Mutating a minibinder against an ArsR family regulator

The starting design was an 82-residue minibinder aimed at an ArsR family transcriptional regulator from Alphaproteobacteria. All structures and binding outcomes here were computed predictions, not measurements.

Target sequence: MAAMFDLANFDITRFEASAGEAAKLLRALGNERRLMILCQLTEGERSVGELAPTVGLSQSALSQHLAVLREEAIVTTRREGQTIWYRITDPAAMKVVATLAEIFCPPDMKKADATDYSETQGRR

Starting binder: SGEEAEELIRFLEEQGPSMPPRKQQILGMIAGELSVPLSPETAREALEDYLEIVRELRDPDYAEFWAELERKIEEVLAELSQ

Structure prediction before any mutation:
């Protein structure tokens, strides 16, 4: 960080490229259905047959979302007989999805269980 | 996406729903994948896997459907090699 304060050595082109890569990732993740798919895949490999009912999609609609994720190299596949298994292969996507789950899932419930802080909240 | 991919999607939409539920999973997967703009490399990898599955799923009761499906997948693969 200290060495980065030298404006003569700042590489605006590299900074722009990094921001572009981040934006591309966020656009791929910026879909409710794809986030649900990726959440399931954080637990391990899943087939289309396992994913479709959990995310409420037809096989065709699910395949469209998985194709977007595969094209962006966020997921990859392995074929086993007649089954295609999907898994997350992008470490950045894994980190972002895990962070979102922490923000919007159990931590709020555990912290909010101390209801003595929420006397006015109990009226909602 | 080329003309061959569009013909395969149309074939699946028109004739796929009459197939047994177990076999409709792969048909939906193919149709969905081809509906997305994909690089030739990504498309080829997916279709090679689907082709192997289709070859394993062939059923004498629907032989003409499965033979035509296999042919259309091969046509898309050939198009991607151009």
């Amino acid at each position: 960080m200290a060495a980065m304060f030298d404006l003569a050595n700042f590489d605006i082109t590299r900074f722009e490229a990094s921001a572009g890569e981040a934006a591309k990732l966020l656009r791929a993740l910026g879909n409710e259905r794809r986030l649900m798919i990726l959440c399931q895949l954080t637990e391990g490999e899943r087939s289309v047959g396992e994913l479709a009912p959990t995310v409420g999609l037809s096989q065709s609609a699910l395949s469209q979302h998985l194709a977007v994720l595969r094209e962006e190299a966020i997921v990859t596949t392995r074929r086993e007989g007649q089954t295609i298994w999907y898994r997350i292969t992008d470490p950045a996507a894994m980190k972002v999805v895990a962070t979102l789950a922490e923000i919007f899932c159990p931590p709020d419930m555990k912290k909010a269980d101390a209801t003595d802080y929420s006397e006015t909240q109990g009226r909602r | 996406s080329g003309e061959e991919a569009e013909e395969l999607i149309r074939f699946l939409e028109e004739q796929g729903p009459s197939m047994p539920p177990r076999k409709q999973q792969i048909l939906g997967m193919i149709a969905g994948e081809l509906s997305v703009p994909l690089s030739p490399e990504t498309a080829r990898e997916a279709l090679e896997d689907y082709l192997e599955i289709v070859r394993e799923l062939r059923d004498p009761d629907y032989a003409e459907f499965w033979a035509e499906l296999e042919r259309k997948i091969e046509e898309v693969l050939a198009e991607l090699s151009q």

The binder sat on the target using helix 2, helix 3 and the loop between them. On helix 2, Q25 lay against target Q59, M29 packed on target V48 and I84, and E33 formed a salt bridge with target R70. The loop's V36 and L38 covered target A67, while binder S39 and T42 hydrogen-bonded to target E71. Helix 3 ran along the target's strands, with D49, Y50, E52, I53 and E56 gathered around target R79 and I84. Each round mutated the best design so far, the parent sequence.

Round 1. For the P37N, D49E, Y50F variant, predicted affinity fell sharply. In the parent, loop residue P37 grazed target E71, D49 lay against target R79, and Y50 packed on target I84. The variant had no reliable pose. Losing proline may have loosened the loop, but the longer acid and the missing hydroxyl could not be cleared of blame.

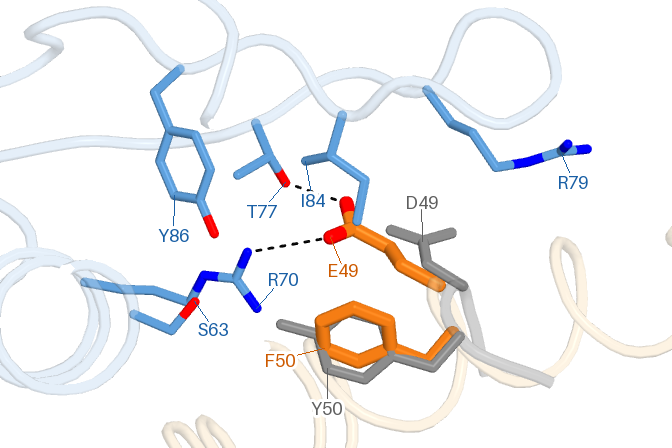
D49E and Y50F near target R70, R79 and I84, with old side chains gray, new ones orange and target residues blue. The close-ups each come from a single predicted structure, whose polar contacts are dashed; the text follows the consensus of the predictions, so the two can differ.

Round 2. With G32T, A46Y and I53E, the binder was expected to bind far more weakly, and it could not be placed with confidence. G32 had skimmed target S60, S63 and Q64, and A46 had only brushed target R70, so larger residues may have crowded both spots. I53E also put a charge where a hydrophobic side chain had packed on target R79, Q82 and I84.

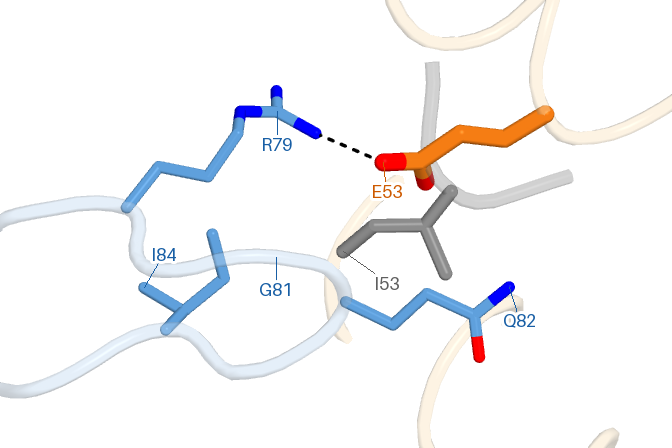
I53E beside target R79, Q82 and I84.

Round 3. Following E33D, L38A and S39P, modelled binding was greatly reduced, with no dependable pose. Aspartate shortened the acid that had reached target R70, and alanine trimmed the leucine covering target A67 and E71. Proline removed both the hydroxyl and the backbone NH of S39, which had hydrogen-bonded to target E71. Any of these could have contributed.

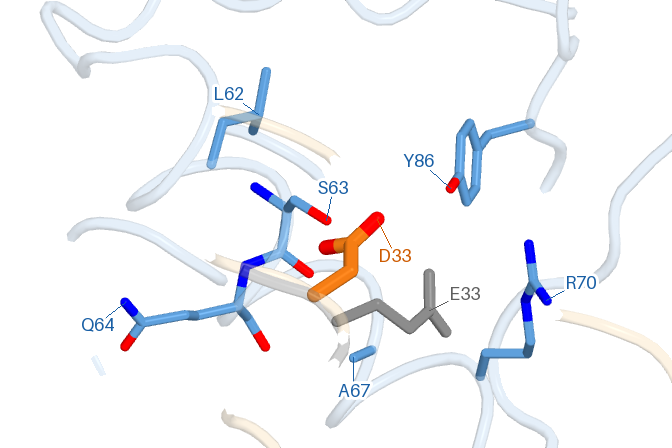
E33D overlaid on the parent's pose, near target S63, A67 and R70.

Round 4. The A46Y form was predicted to perform far worse than the parent. Unlike the small alanine on helix 3, tyrosine packed on target A67, R70 and Y86 and hydrogen-bonded to the backbone of target L66. Target R70 also swapped its salt bridge from binder E33 to E45. The added contacts did not explain the loss, though the ring may have disturbed the fit around it.

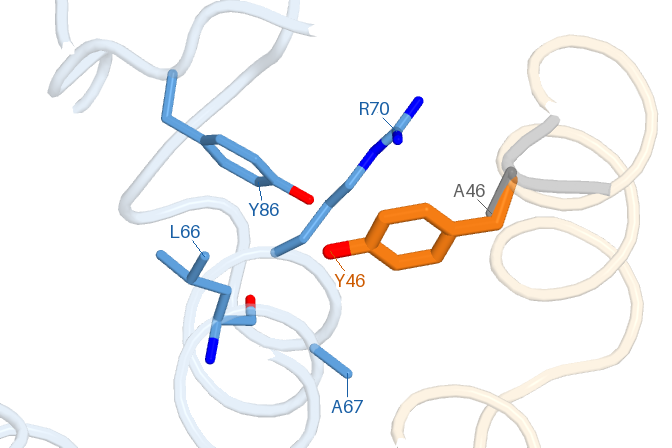
A46Y among target L66, A67, R70 and Y86.

Round 5. Combining V36T, I53M and E56L gave a large predicted loss of affinity and no trustworthy pose. Threonine brought a hydroxyl to where valine had packed on target Q64, A67 and V68. Methionine replaced the branched I53 with a more flexible chain, and leucine could not keep E56's salt bridge to target R79. Their effects could not be separated.

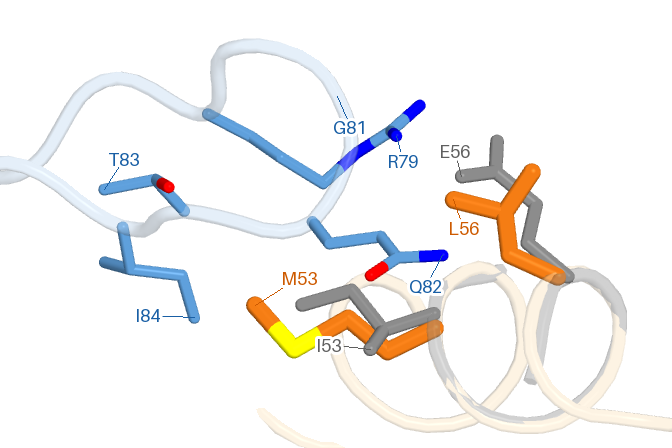
I53M and E56L overlaid on the parent's pose, near target R79, Q82 and I84.

Round 6. Bearing E33K, L38R and E56M, the binder was predicted to bind much less strongly. Its position became uncertain. The mutations removed the acids paired with target R70 and R79 and added positive charges, one replacing the leucine on target A67. Repulsion from the target's arginines was a plausible cause.

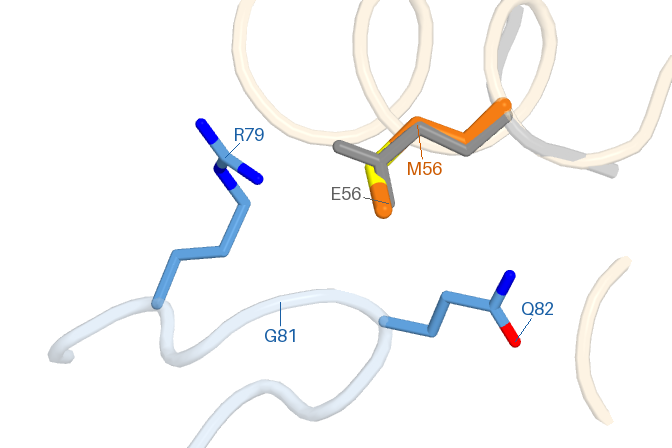
E56M overlaid on the parent's pose, near target R79 and Q82.

Round 7. For Q25E, M29A and G32A together, computed affinity dropped steeply, and no convincing pose emerged. All lay on helix 2, where Q25 had touched target Q59 and G32 had passed close to target S63. M29A removed the most material, since alanine could hardly replace methionine's reach to target V48 and I84, but it was not tested alone.

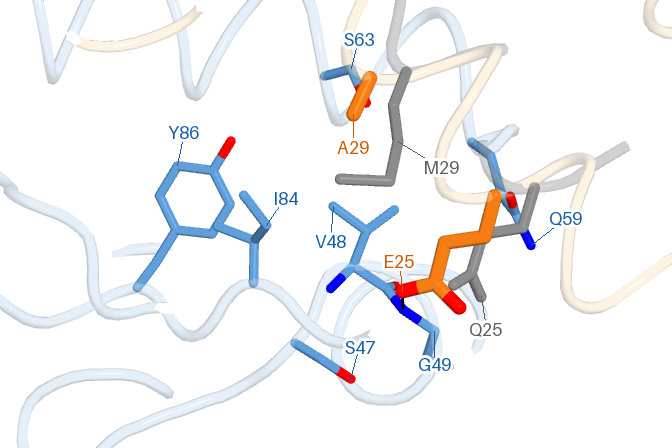
Q25E and M29A near target V48, Q59, S63 and I84.

Round 8. With D49M, affinity was expected to rise, and this variant became the parent sequence. Aspartate had contacted only target R79, whereas methionine packed on both R79 and I84. A flexible nonpolar chain probably suited the surface formed by the arginine's hydrocarbon stem and the isoleucine. Elsewhere, M29 gained packing on target S63 and T42 a backbone hydrogen bond with target R70, while E33 and E52 stopped packing on target A67 and R79, respectively.

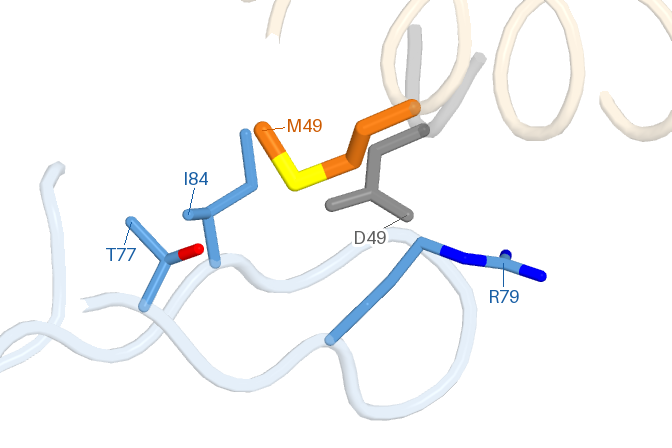
D49M beside target T77, R79 and I84.

Round 9. Following E56Y, predicted binding was severely reduced, and the pose was no longer reliable. This mutation on helix 3 exchanged the glutamate paired with target R79 for a neutral ring. As the only change, it showed that the position mattered, probably through the salt bridge, although tyrosine's bulk could also have hurt.

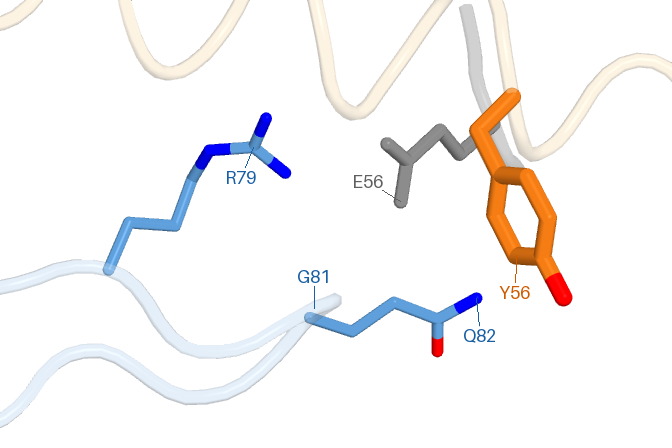
E56Y overlaid on the parent's pose, near target R79, G81 and Q82.

Round 10. The V36Q, T42E, E56W form fared far worse than the parent in the predictions, with no credible pose. Tryptophan again removed the partner of target R79, and glutamine made the valine site on target Q64 longer and polar. T42E placed an acid beside target E71, where threonine had hydrogen-bonded, so like charges may have repelled.

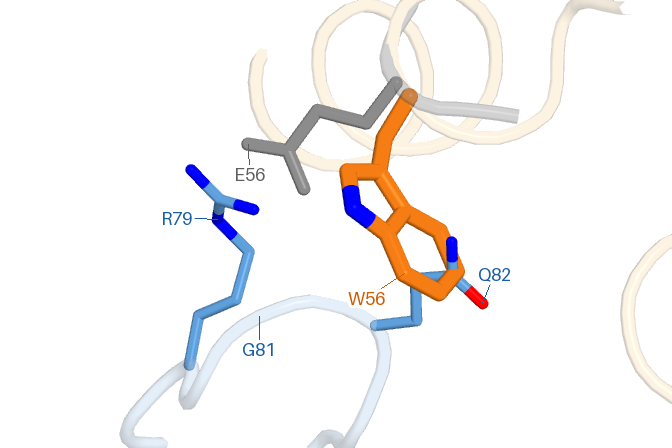
E56W overlaid on the parent's pose, near target R79, G81 and Q82.

Round 11. The combination S35K, A46T and E56D brought a large predicted affinity loss and left the pose unresolved. Lysine replaced a serine resting on target Q64, and threonine added a branch near target R70. Aspartate kept the charge at 56 but may have been too short to reach target R79, an idea the accompanying mutations left unproven.

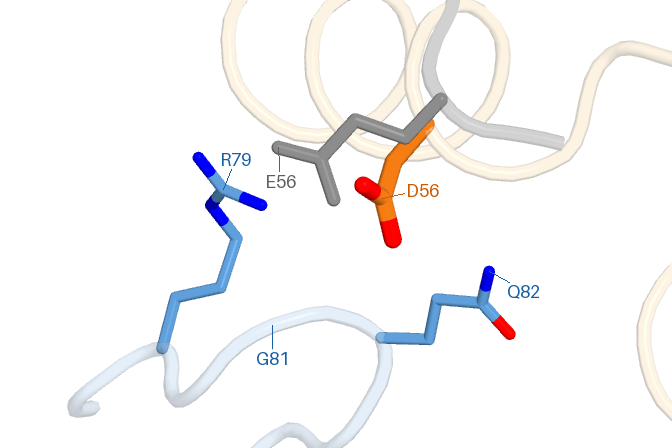
E56D overlaid on the parent's pose, near target R79, G81 and Q82.

Round 12. Bearing G28A, the binder had about the same predicted strength, so the parent was kept. Glycine on helix 2 had lightly touched target Q59, S60 and S63, and the new methyl packed on Q59 and S60. There was evidently room for it, but little to gain.

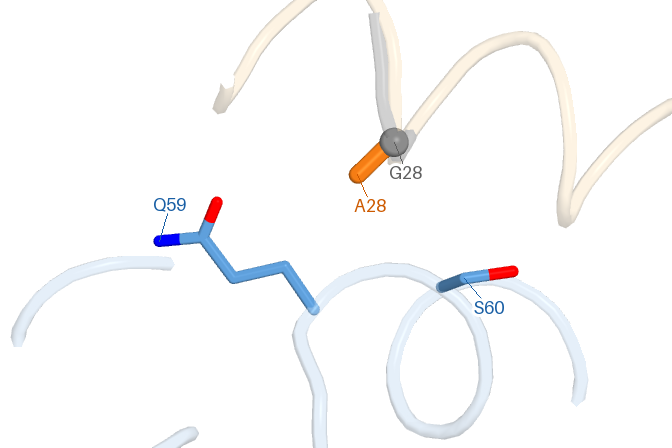
G28A beside target Q59 and S60.

Round 13. For the K23H, Q25E, L57I variant, predicted affinity rose, and all three mutations were carried forward. E25 kept glutamine's contact with target Q59 and added packing on target V48. Position 23 had no stable target contact before or after, and I57 only grazed target Q82, on which leucine had packed. Q25E offered the most visible explanation, but nothing isolated it. Its presence here did suggest that it was not the main trouble in round 7.

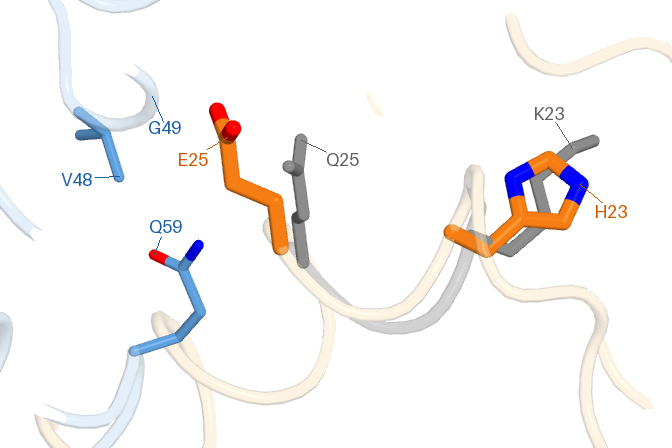
Q25E and K23H, with target V48, G49 and Q59.

Round 14. With M29A, A31Y and I53A, affinity was expected to fall a long way. In this parent, M29 packed on target V48, S63 and Y86, but A29 merely brushed S63. A53 likewise gave up the packing on target R79, Q82 and I84, and Y31 grazed target S60 just as alanine had. New contacts elsewhere, including M49 on target T77, apparently could not offset shrinking both hydrophobic residues.

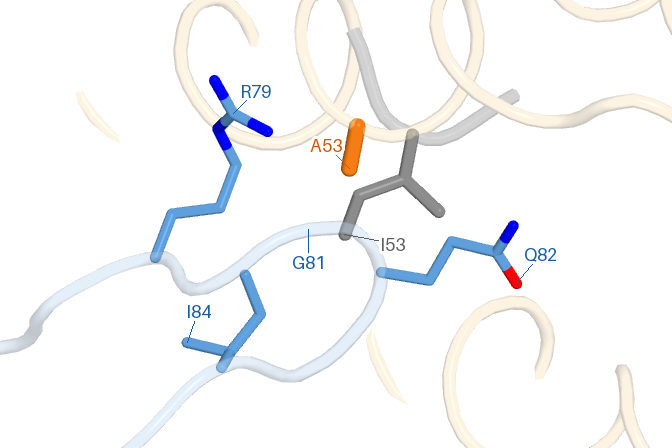
I53A beside target R79, Q82 and I84.

Round 15. Following G28A, M29A and A46E, modelled binding was much reduced. A28 packed as in round 12, and A29 again lost target V48 and Y86. E46 formed a salt bridge with target R70, but E33 lost its own, and the backbone hydrogen bonds of E33 with target S63 and T42 with target R70 disappeared. Since G28A had been harmless alone, M29A, A46E or both were the likely cause.

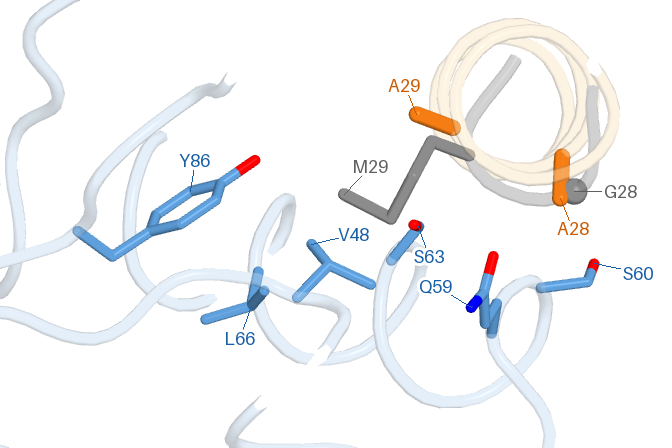
M29A and G28A near target V48, Q59, S63 and Y86.

Round 16. The R22E form was predicted to perform on a par with the parent and was not kept. Neither residue at this helix 2 position held a steady contact with the target, which probably explained why reversing the charge mattered so little.

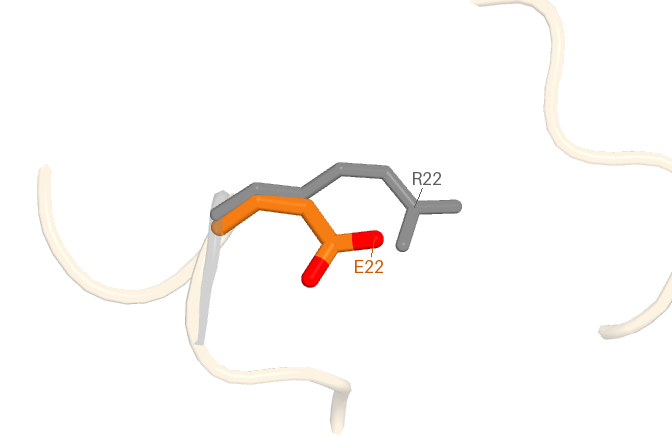
R22E, with no target residue near enough to draw.

Round 17. E33M gave roughly equal predicted affinity, and the parent stayed. Methionine kept the backbone hydrogen bond with target S63 but lost the salt bridge to target R70, and T42's backbone bond with R70 also went. That salt bridge therefore seemed dispensable here, which cautioned against blaming earlier losses on it alone.

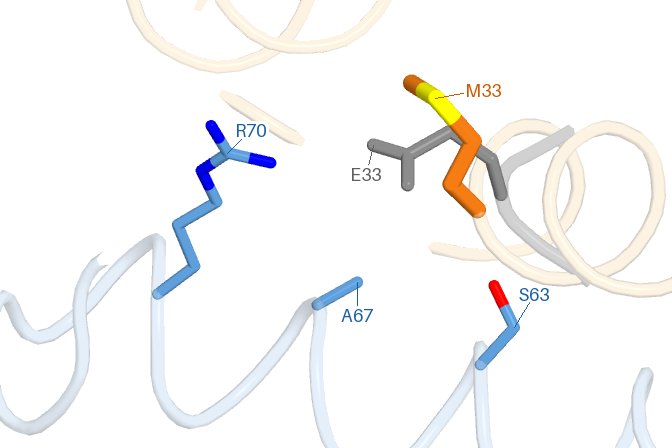
E33M beside target S63, A67 and R70.

Round 18. Bearing S35E, the binder was expected to bind with essentially unchanged strength, so the mutation was not adopted. At the end of helix 2, glutamate packed on target Q64 as serine had, and its charge found no new partner.

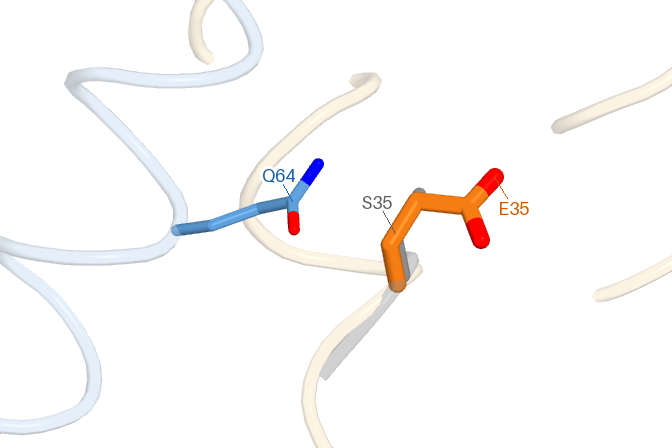
S35E beside target Q64.

The best design was the round 13 variant, carrying K23H, Q25E, D49M and L57I. It had a confidently modelled interface and far better predicted binding than the start.

Final binder: SGEEAEELIRFLEEQGPSMPPRHQEILGMIAGELSVPLSPETAREALEMYLEIVREIRDPDYAEFWAELERKIEEVLAELSQ

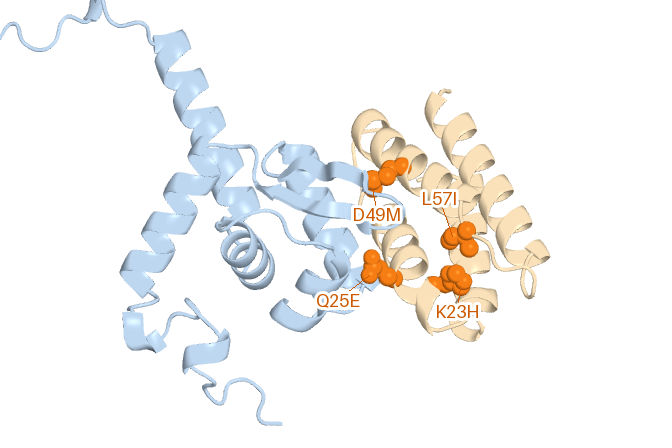
The final complex, with the target pale blue, the binder pale orange and side chains that differ from the start as orange spheres.

Overall, the predictions favored hydrophobic binder residues over target R79 and I84, namely M49, Y50 and I53, with glutamates at 52 and 56 meeting the arginine's charge. The clearest evidence was for methionine at 49 and glutamate at 56. On helix 2, they favored the long M29 against target V48, S63 and Y86, with E25 on target V48 and Q59. L38 over target A67, and the hydroxyl-bearing S39 and T42 at target E71, completed the interface, though these were only mutated in groups.

Binder positions 22, 28, 33 and 35 tolerated the single mutations tried. The predictions argued against tyrosine at 46 or 56 and, less directly, against any enlargement of A46, any other replacement of E56, or alanine at 29 or 53.